Biochemist: The target is a putative nucleic acid-binding protein containing a PIN domain, from unclassified Bacteroidales: MARYLLDTNIVLAYQFRPDTLDKNTAELLYDYDNQLYVSTVSIQELIHLHKREKIETDWKKPEDILPAIDATFEILPVKKEHLMTYSKLSAAKSHNDPNDHLIISQAITERITLVSMDREFRHYTKQKLSFIFSS

The starting nanobody, numbered sequentially, is: EVQLVESGGGLVQPGGSLRLSCAASGFYFKYNAMSWVRQAPGKGLEWVATIRAFDDKTDYVDSVKGRFTISRDNAKKSLYLQMNSLRAEDTAVYYCAKLGQRSKSIEYRGQGTLVTVSS

Backbone model:
């Protein structure tokens, strides 16, 4: 049984477009024995993008998002220990998104493998991030 | 909408065999672990068997191990339960179930198919 933290794009693929996940990622995420987590940071981003009509989903209203995520995934709230890791994190060059840095810090703190379509996260494996890139 | 439709139940004598089928729609069948659960008259739901996505690994409740075989056909979006050496205690309504990834409990089930094992 492995634990995975999913970023926003992986959540969207898992929920609505699983055929866009590469085969290895799909096998890991749909493995019934594995646990899937979504950060409250990612939930906030989903709500924001939904309100601005920037994502295509089956969710009718922004307030439907949190219950739908809670039904499928374990929610990982930001805790003070995550913020301590965040304060020590050295940002990679040209990687400036503080929300990404916080999600990375949560994954490091909790020793959960982060799954993302964003290659920039690979630069944090030297700082103890366990990371799976999904193409 | 998620739909699960069970079939293949009926009356059978002890020692007999039945094959249950479940037609699935409304979700990505091949990506999901699937289960059979059953409810004997006046009893709660009992988990019977699970088949995993991808590697098709199976697991069974001890009372049916060696007698029942769960299988799937992803192309037909179908789940099956081959039941051999049936016993009176196997009498139940059998439900095809999709389990929730988080809850590890039944997220959706069909209306069931009745299996009666009686002389």

Structural biologist: Every structure and outcome here is a computed prediction, not a measurement.

Biochemist: The first step is G100N, where CDR3's Gly100 only grazes target Tyr32. Will it let the binder engage the target more strongly?

Structural biologist: Yes, more strongly in the prediction, so this becomes the parent sequence. Asn100 hydrogen-bonds to the target's Ala71 backbone, probably anchoring the loop. Binder Gln101 also trades packing against target Leu36 for hydrogen bonds to Tyr14 and the Leu29 backbone.

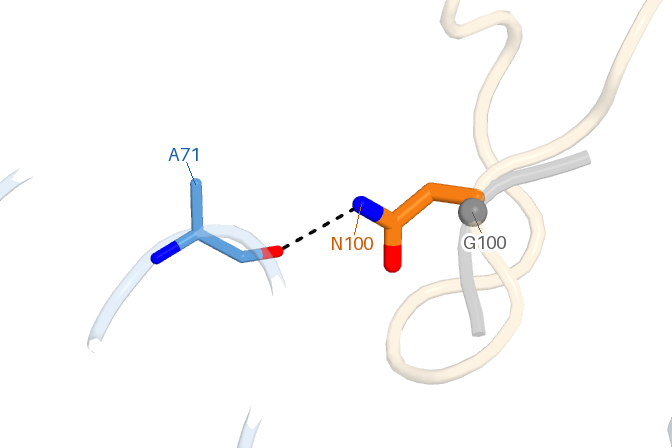
G100N beside target Ala71, with the old side chain gray, the new one orange and target residues blue. Dashes in these pictures mark polar contacts in a single prediction; only those that persist from model to model count as bonds in the text.

Biochemist: In CDR1, Tyr28 rests on target Pro18 and hydrogen-bonds to the Phe16 backbone. Does Y28N impair binding?

Structural biologist: Yes, predicted binding is impaired. Asn28 loses that bond and only brushes target Pro18, apparently too small to cover it.

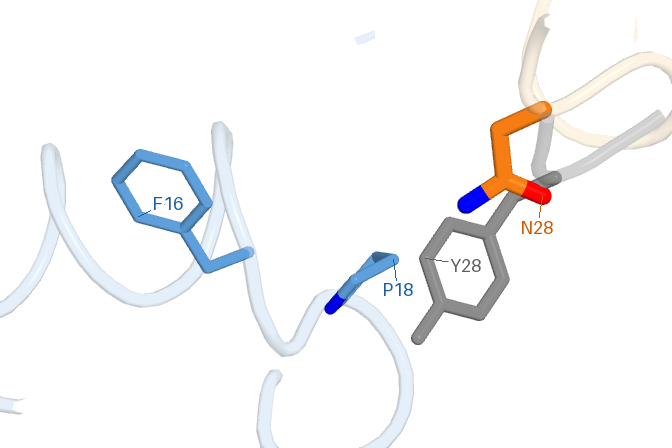
Y28N with target Phe16 and Pro18.

Biochemist: If we swap in Y28G, removing that same ring, does the binder hold on any differently?

Structural biologist: Yes, it is predicted to lose hold badly. No reliable pose emerges, but glycine presumably forfeits the packing and loosens CDR1.

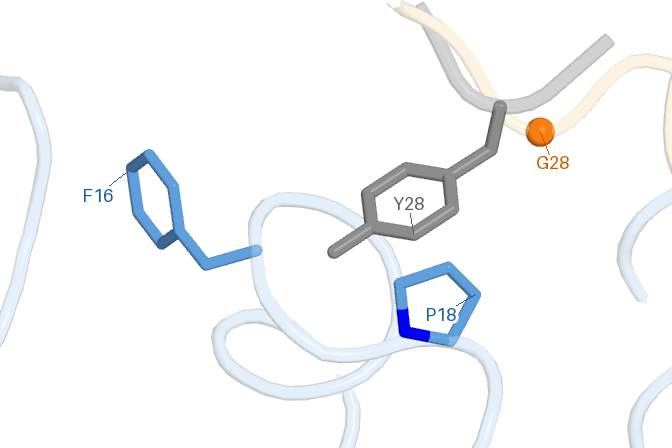
Y28G with target Phe16 and Pro18.

Biochemist: CDR3's Arg102 lies along target Thr72, Phe73 and Glu74, salt-bridging Glu74 and hydrogen-bonding to the Asp70 backbone. Does the R102K variant bind more tightly than the parent sequence?

Structural biologist: Yes, more tightly as modelled, and the replacement is kept. Lys102 retains the packing and backbone bond, bridges to target Asp70 instead of Glu74, and adds a bond to the Phe73 backbone. Its compact charged tip may fit better among these oxygens.

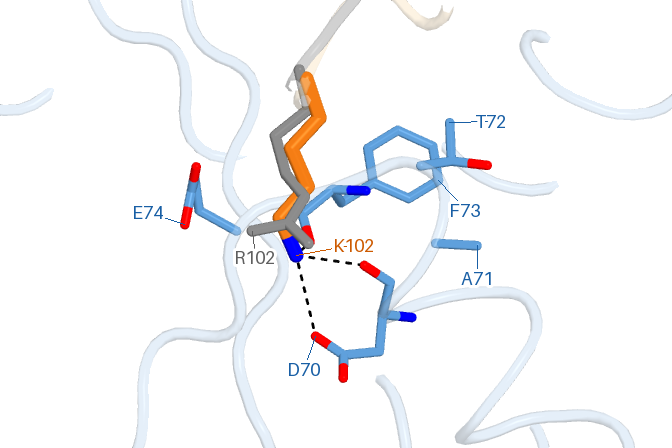
R102K with target Asp70 through Glu74.

Biochemist: Consider A33F/F54Y. CDR1's Ala33 touches target Tyr32, and CDR2's Phe54 lies against target Ala26 and Glu27. Does the pair raise, lower or preserve binding?

Structural biologist: It sharply lowers predicted binding, leaving no dependable pose. Phe33 may crowd target Tyr32, but neither replacement is tested alone.

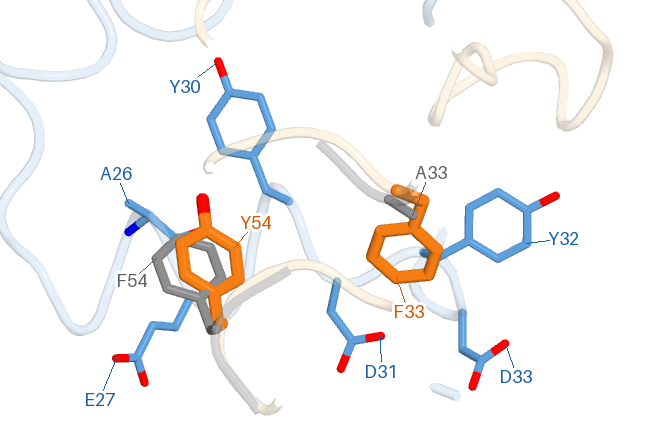
A33F/F54Y laid onto the earlier design's pose, with target Ala26, Glu27 and Tyr32.

Biochemist: CDR2's Arg52 contacts target Tyr32 and salt-bridges Asp33. Will R52D make the binder engage more strongly?

Structural biologist: No, less strongly, by prediction. Asp52 still contacts target Tyr32 but sits near the target's Asp31. Repulsion plausibly outweighs new salt bridges from binder Lys57 to target Asp31 and Asp33.

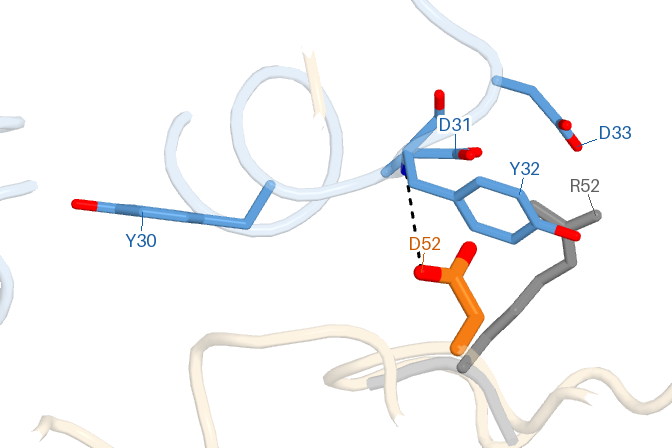
R52D with target Asp31, Tyr32 and Asp33.

Biochemist: CDR2's Asp56 makes no lasting target contact. Does D56G impair binding?

Structural biologist: No, computed binding is left intact. Gly56 makes none either, which likely explains it. The parent sequence stays.

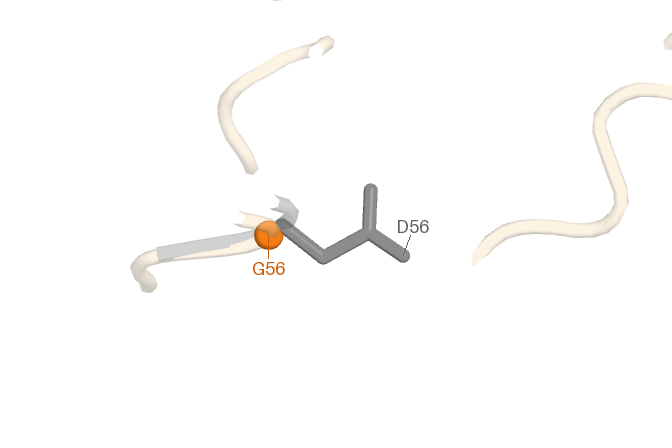
D56G, with no target residue close enough to draw.

Biochemist: Binder Asn100 bonds to the target's Ala71 backbone. If we swap in N100I, does the hold change?

Structural biologist: Yes, the modelled hold weakens. Ile100 merely skims target Tyr32, and its nonpolar side chain cannot make that hydrogen bond, the probable cause.

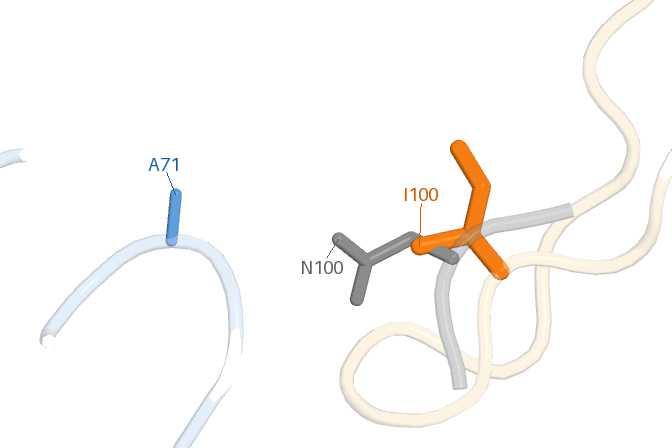
N100I with target Ala71.

Biochemist: Neither binder Asp56 nor CDR3's Ser105 steadily touches the target. Does D56G/S105G bind more tightly than the parent sequence?

Structural biologist: No, about as tightly in the prediction, and it is not kept. Neither glycine engages the target, and contact shifts at binder Gln101 and Lys104 seem to balance out.

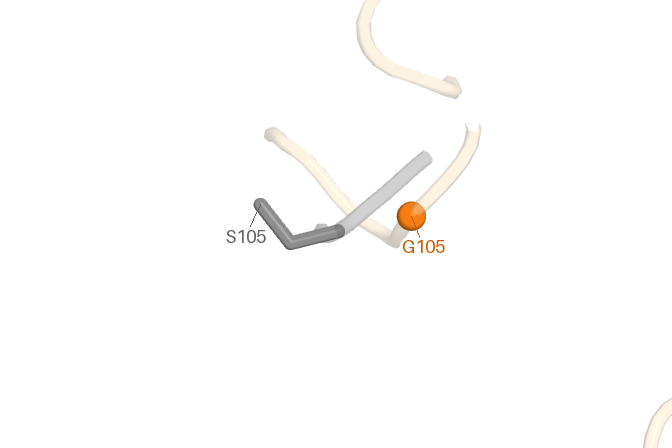
S105G, with no target residue close enough to draw.

Biochemist: Consider Y31V/F54H. CDR1's Tyr31 covers target Pro18, Ala26 and Tyr30, while binder Phe54 meets target Ala26 and Glu27. Is binding raised, lowered or preserved?

Structural biologist: Predicted binding is greatly lowered. Both new residues lose target Ala26, and binder Gln101 loses its bonds to target Tyr14 and Leu29. Smaller side chains probably cover this helical surface poorly, though their separate effects are unknown.

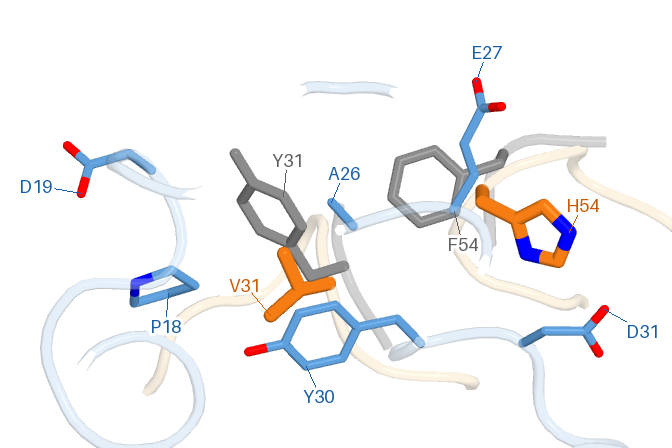
Y31V/F54H with target Pro18, Ala26, Glu27 and Tyr30.

Biochemist: Will N100D, replacing the amide that bonds to target Ala71, strengthen engagement?

Structural biologist: No, far weaker engagement is expected, with no trustworthy pose. Aspartate's side chain cannot donate a hydrogen bond, and its charge may be unwelcome near target Asp70.

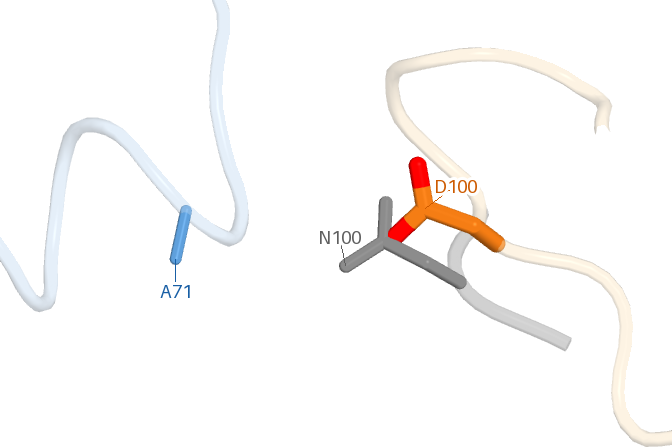
N100D with target Ala71.

Biochemist: Does F54K, replacing the ring against target Ala26 and Glu27, impair binding?

Structural biologist: Yes, modelled binding suffers. Lys54 keeps target Glu27 and salt-bridges Asp31, but both it and binder Tyr31 lose target Ala26. Charge pairing apparently cannot repay the lost hydrophobic packing.

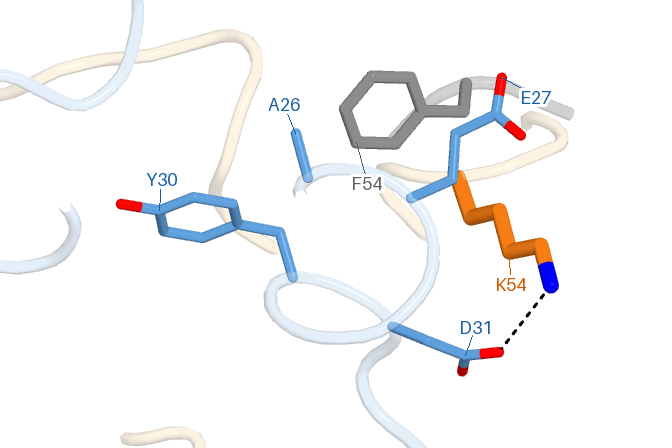
F54K with target Ala26, Glu27 and Asp31.

Biochemist: Binder Tyr28 still rests on target Pro18. With Y28L swapped in, does the binder hold on differently?

Structural biologist: Yes, it loses some hold in the prediction. Leu28 also touches target Pro18, so that contact does not explain it. A flat ring may simply suit proline better.

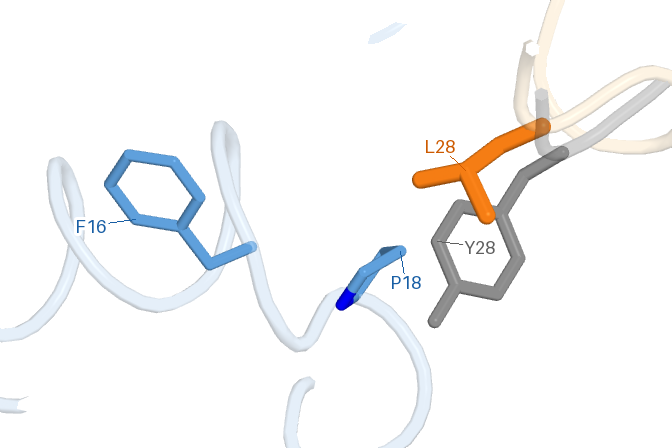
Y28L with target Phe16 and Pro18.

Biochemist: CDR3's Leu99 leans on target Tyr32. Does L99I bind more tightly than the parent sequence?

Structural biologist: No, about as tightly as computed, so leucine stays. Ile99 makes the same contact, suggesting that either hydrophobic shape serves.

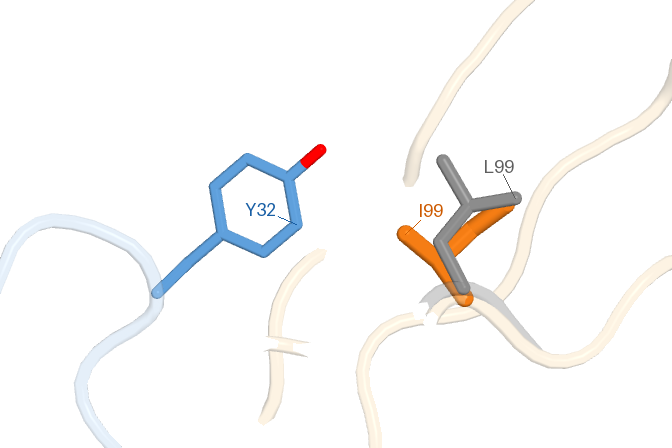
L99I with target Tyr32.

Biochemist: Consider K102P, at the lysine lying along target Asp70 to Glu74. Does it raise, lower or preserve binding?

Structural biologist: It lowers predicted binding severely, and the pose is uncertain. Proline has neither the charge nor the hydrogen-bond donors, and may distort CDR3.

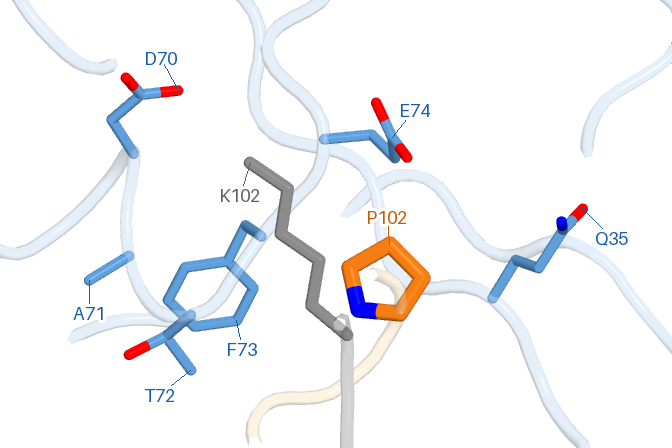
K102P with target Gln35 and Asp70 through Glu74.

Biochemist: CDR3's Lys104 lies against target Tyr32 and bonds to its backbone. Will K104D let the binder engage more strongly?

Structural biologist: No, much less strongly as modelled. Asp104 still touches and hydrogen-bonds to that tyrosine, but the backbone bond goes, as does binder Ala33's packing there. Those losses, plus added negative charge facing an acidic loop, may be responsible.

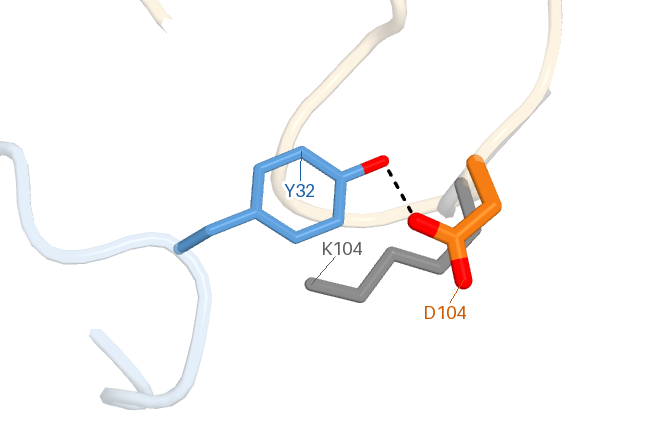
K104D with target Tyr32.

Biochemist: In CDR1, Tyr28 sits on target Pro18, and Asn32 hardly reaches target Tyr30. Does Y28F/N32F impair binding?

Structural biologist: No, it greatly improves predicted binding and becomes the parent sequence. Phe28 contacts target Phe16 and Pro18, while Phe32 settles against target Tyr30. Broader aromatic packing likely outweighs binder Arg52's lost salt bridge, though neither replacement can take sole credit.

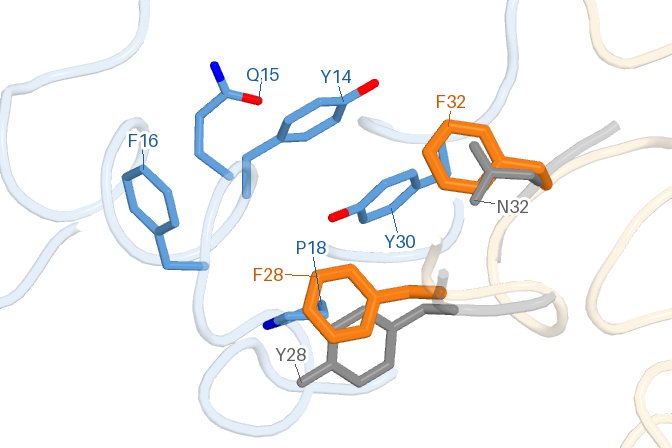
Y28F/N32F with target Phe16, Pro18 and Tyr30.

Biochemist: Binder Arg52 now lacks a stable contact. If we swap in R52Y, is the hold any different?

Structural biologist: Not really; the predicted hold is as before, and arginine stays. Tyr52 meets target Tyr32, perhaps offsetting contacts lost by binder Tyr31, Gln101 and Lys104.

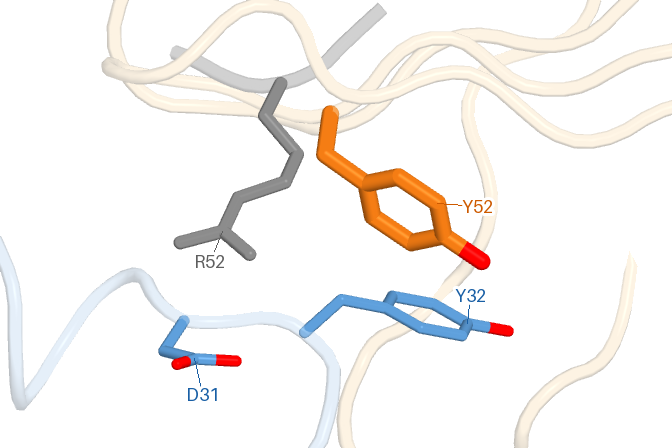
R52Y with target Asp31 and Tyr32.

Biochemist: Which design is best overall?

Structural biologist: The one carrying Y28F/N32F/G100N/R102K, predicted to bind far better than the start, with a confidently modelled interface: EVQLVESGGGLVQPGGSLRLSCAASGFFFKYFAMSWVRQAPGKGLEWVATIRAFDDKTDYVDSVKGRFTISRDNAKKSLYLQMNSLRAEDTAVYYCAKLNQKSKSIEYRGQGTLVTVSS

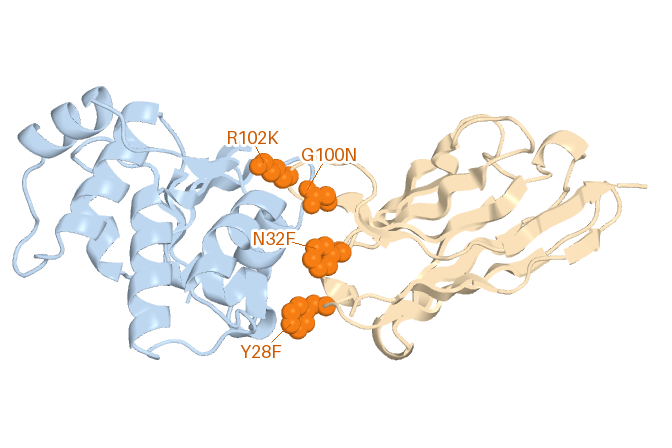
The final complex, target pale blue and binder pale orange, with side chains that differ from the start as orange spheres.

Biochemist: What does this target want from a binder?

Structural biologist: The predictions favor aromatic residues at binder positions 28, 31, 32 and 54, covering the target's helical surface at Phe16, Pro18, Ala26, Glu27 and Tyr30. In CDR3 they favor hydrogen-bond donors that reach the target's backbone: Asn100 to Ala71, Gln101 to Asp31 and Asn34, Lys102 to Asp70 and Phe73, and Lys104 to Tyr32 and Asn34. Binder Ala33 and either leucine or isoleucine at 99 complete the packing around target Tyr32.

They disfavor aspartate at binder positions 52, 100 and 104, which face acidic stretches, along with isoleucine at 100, proline at 102, and losing the ring at 28 or 54. Binder positions 56 and 105 appear to tolerate glycine without gaining from it.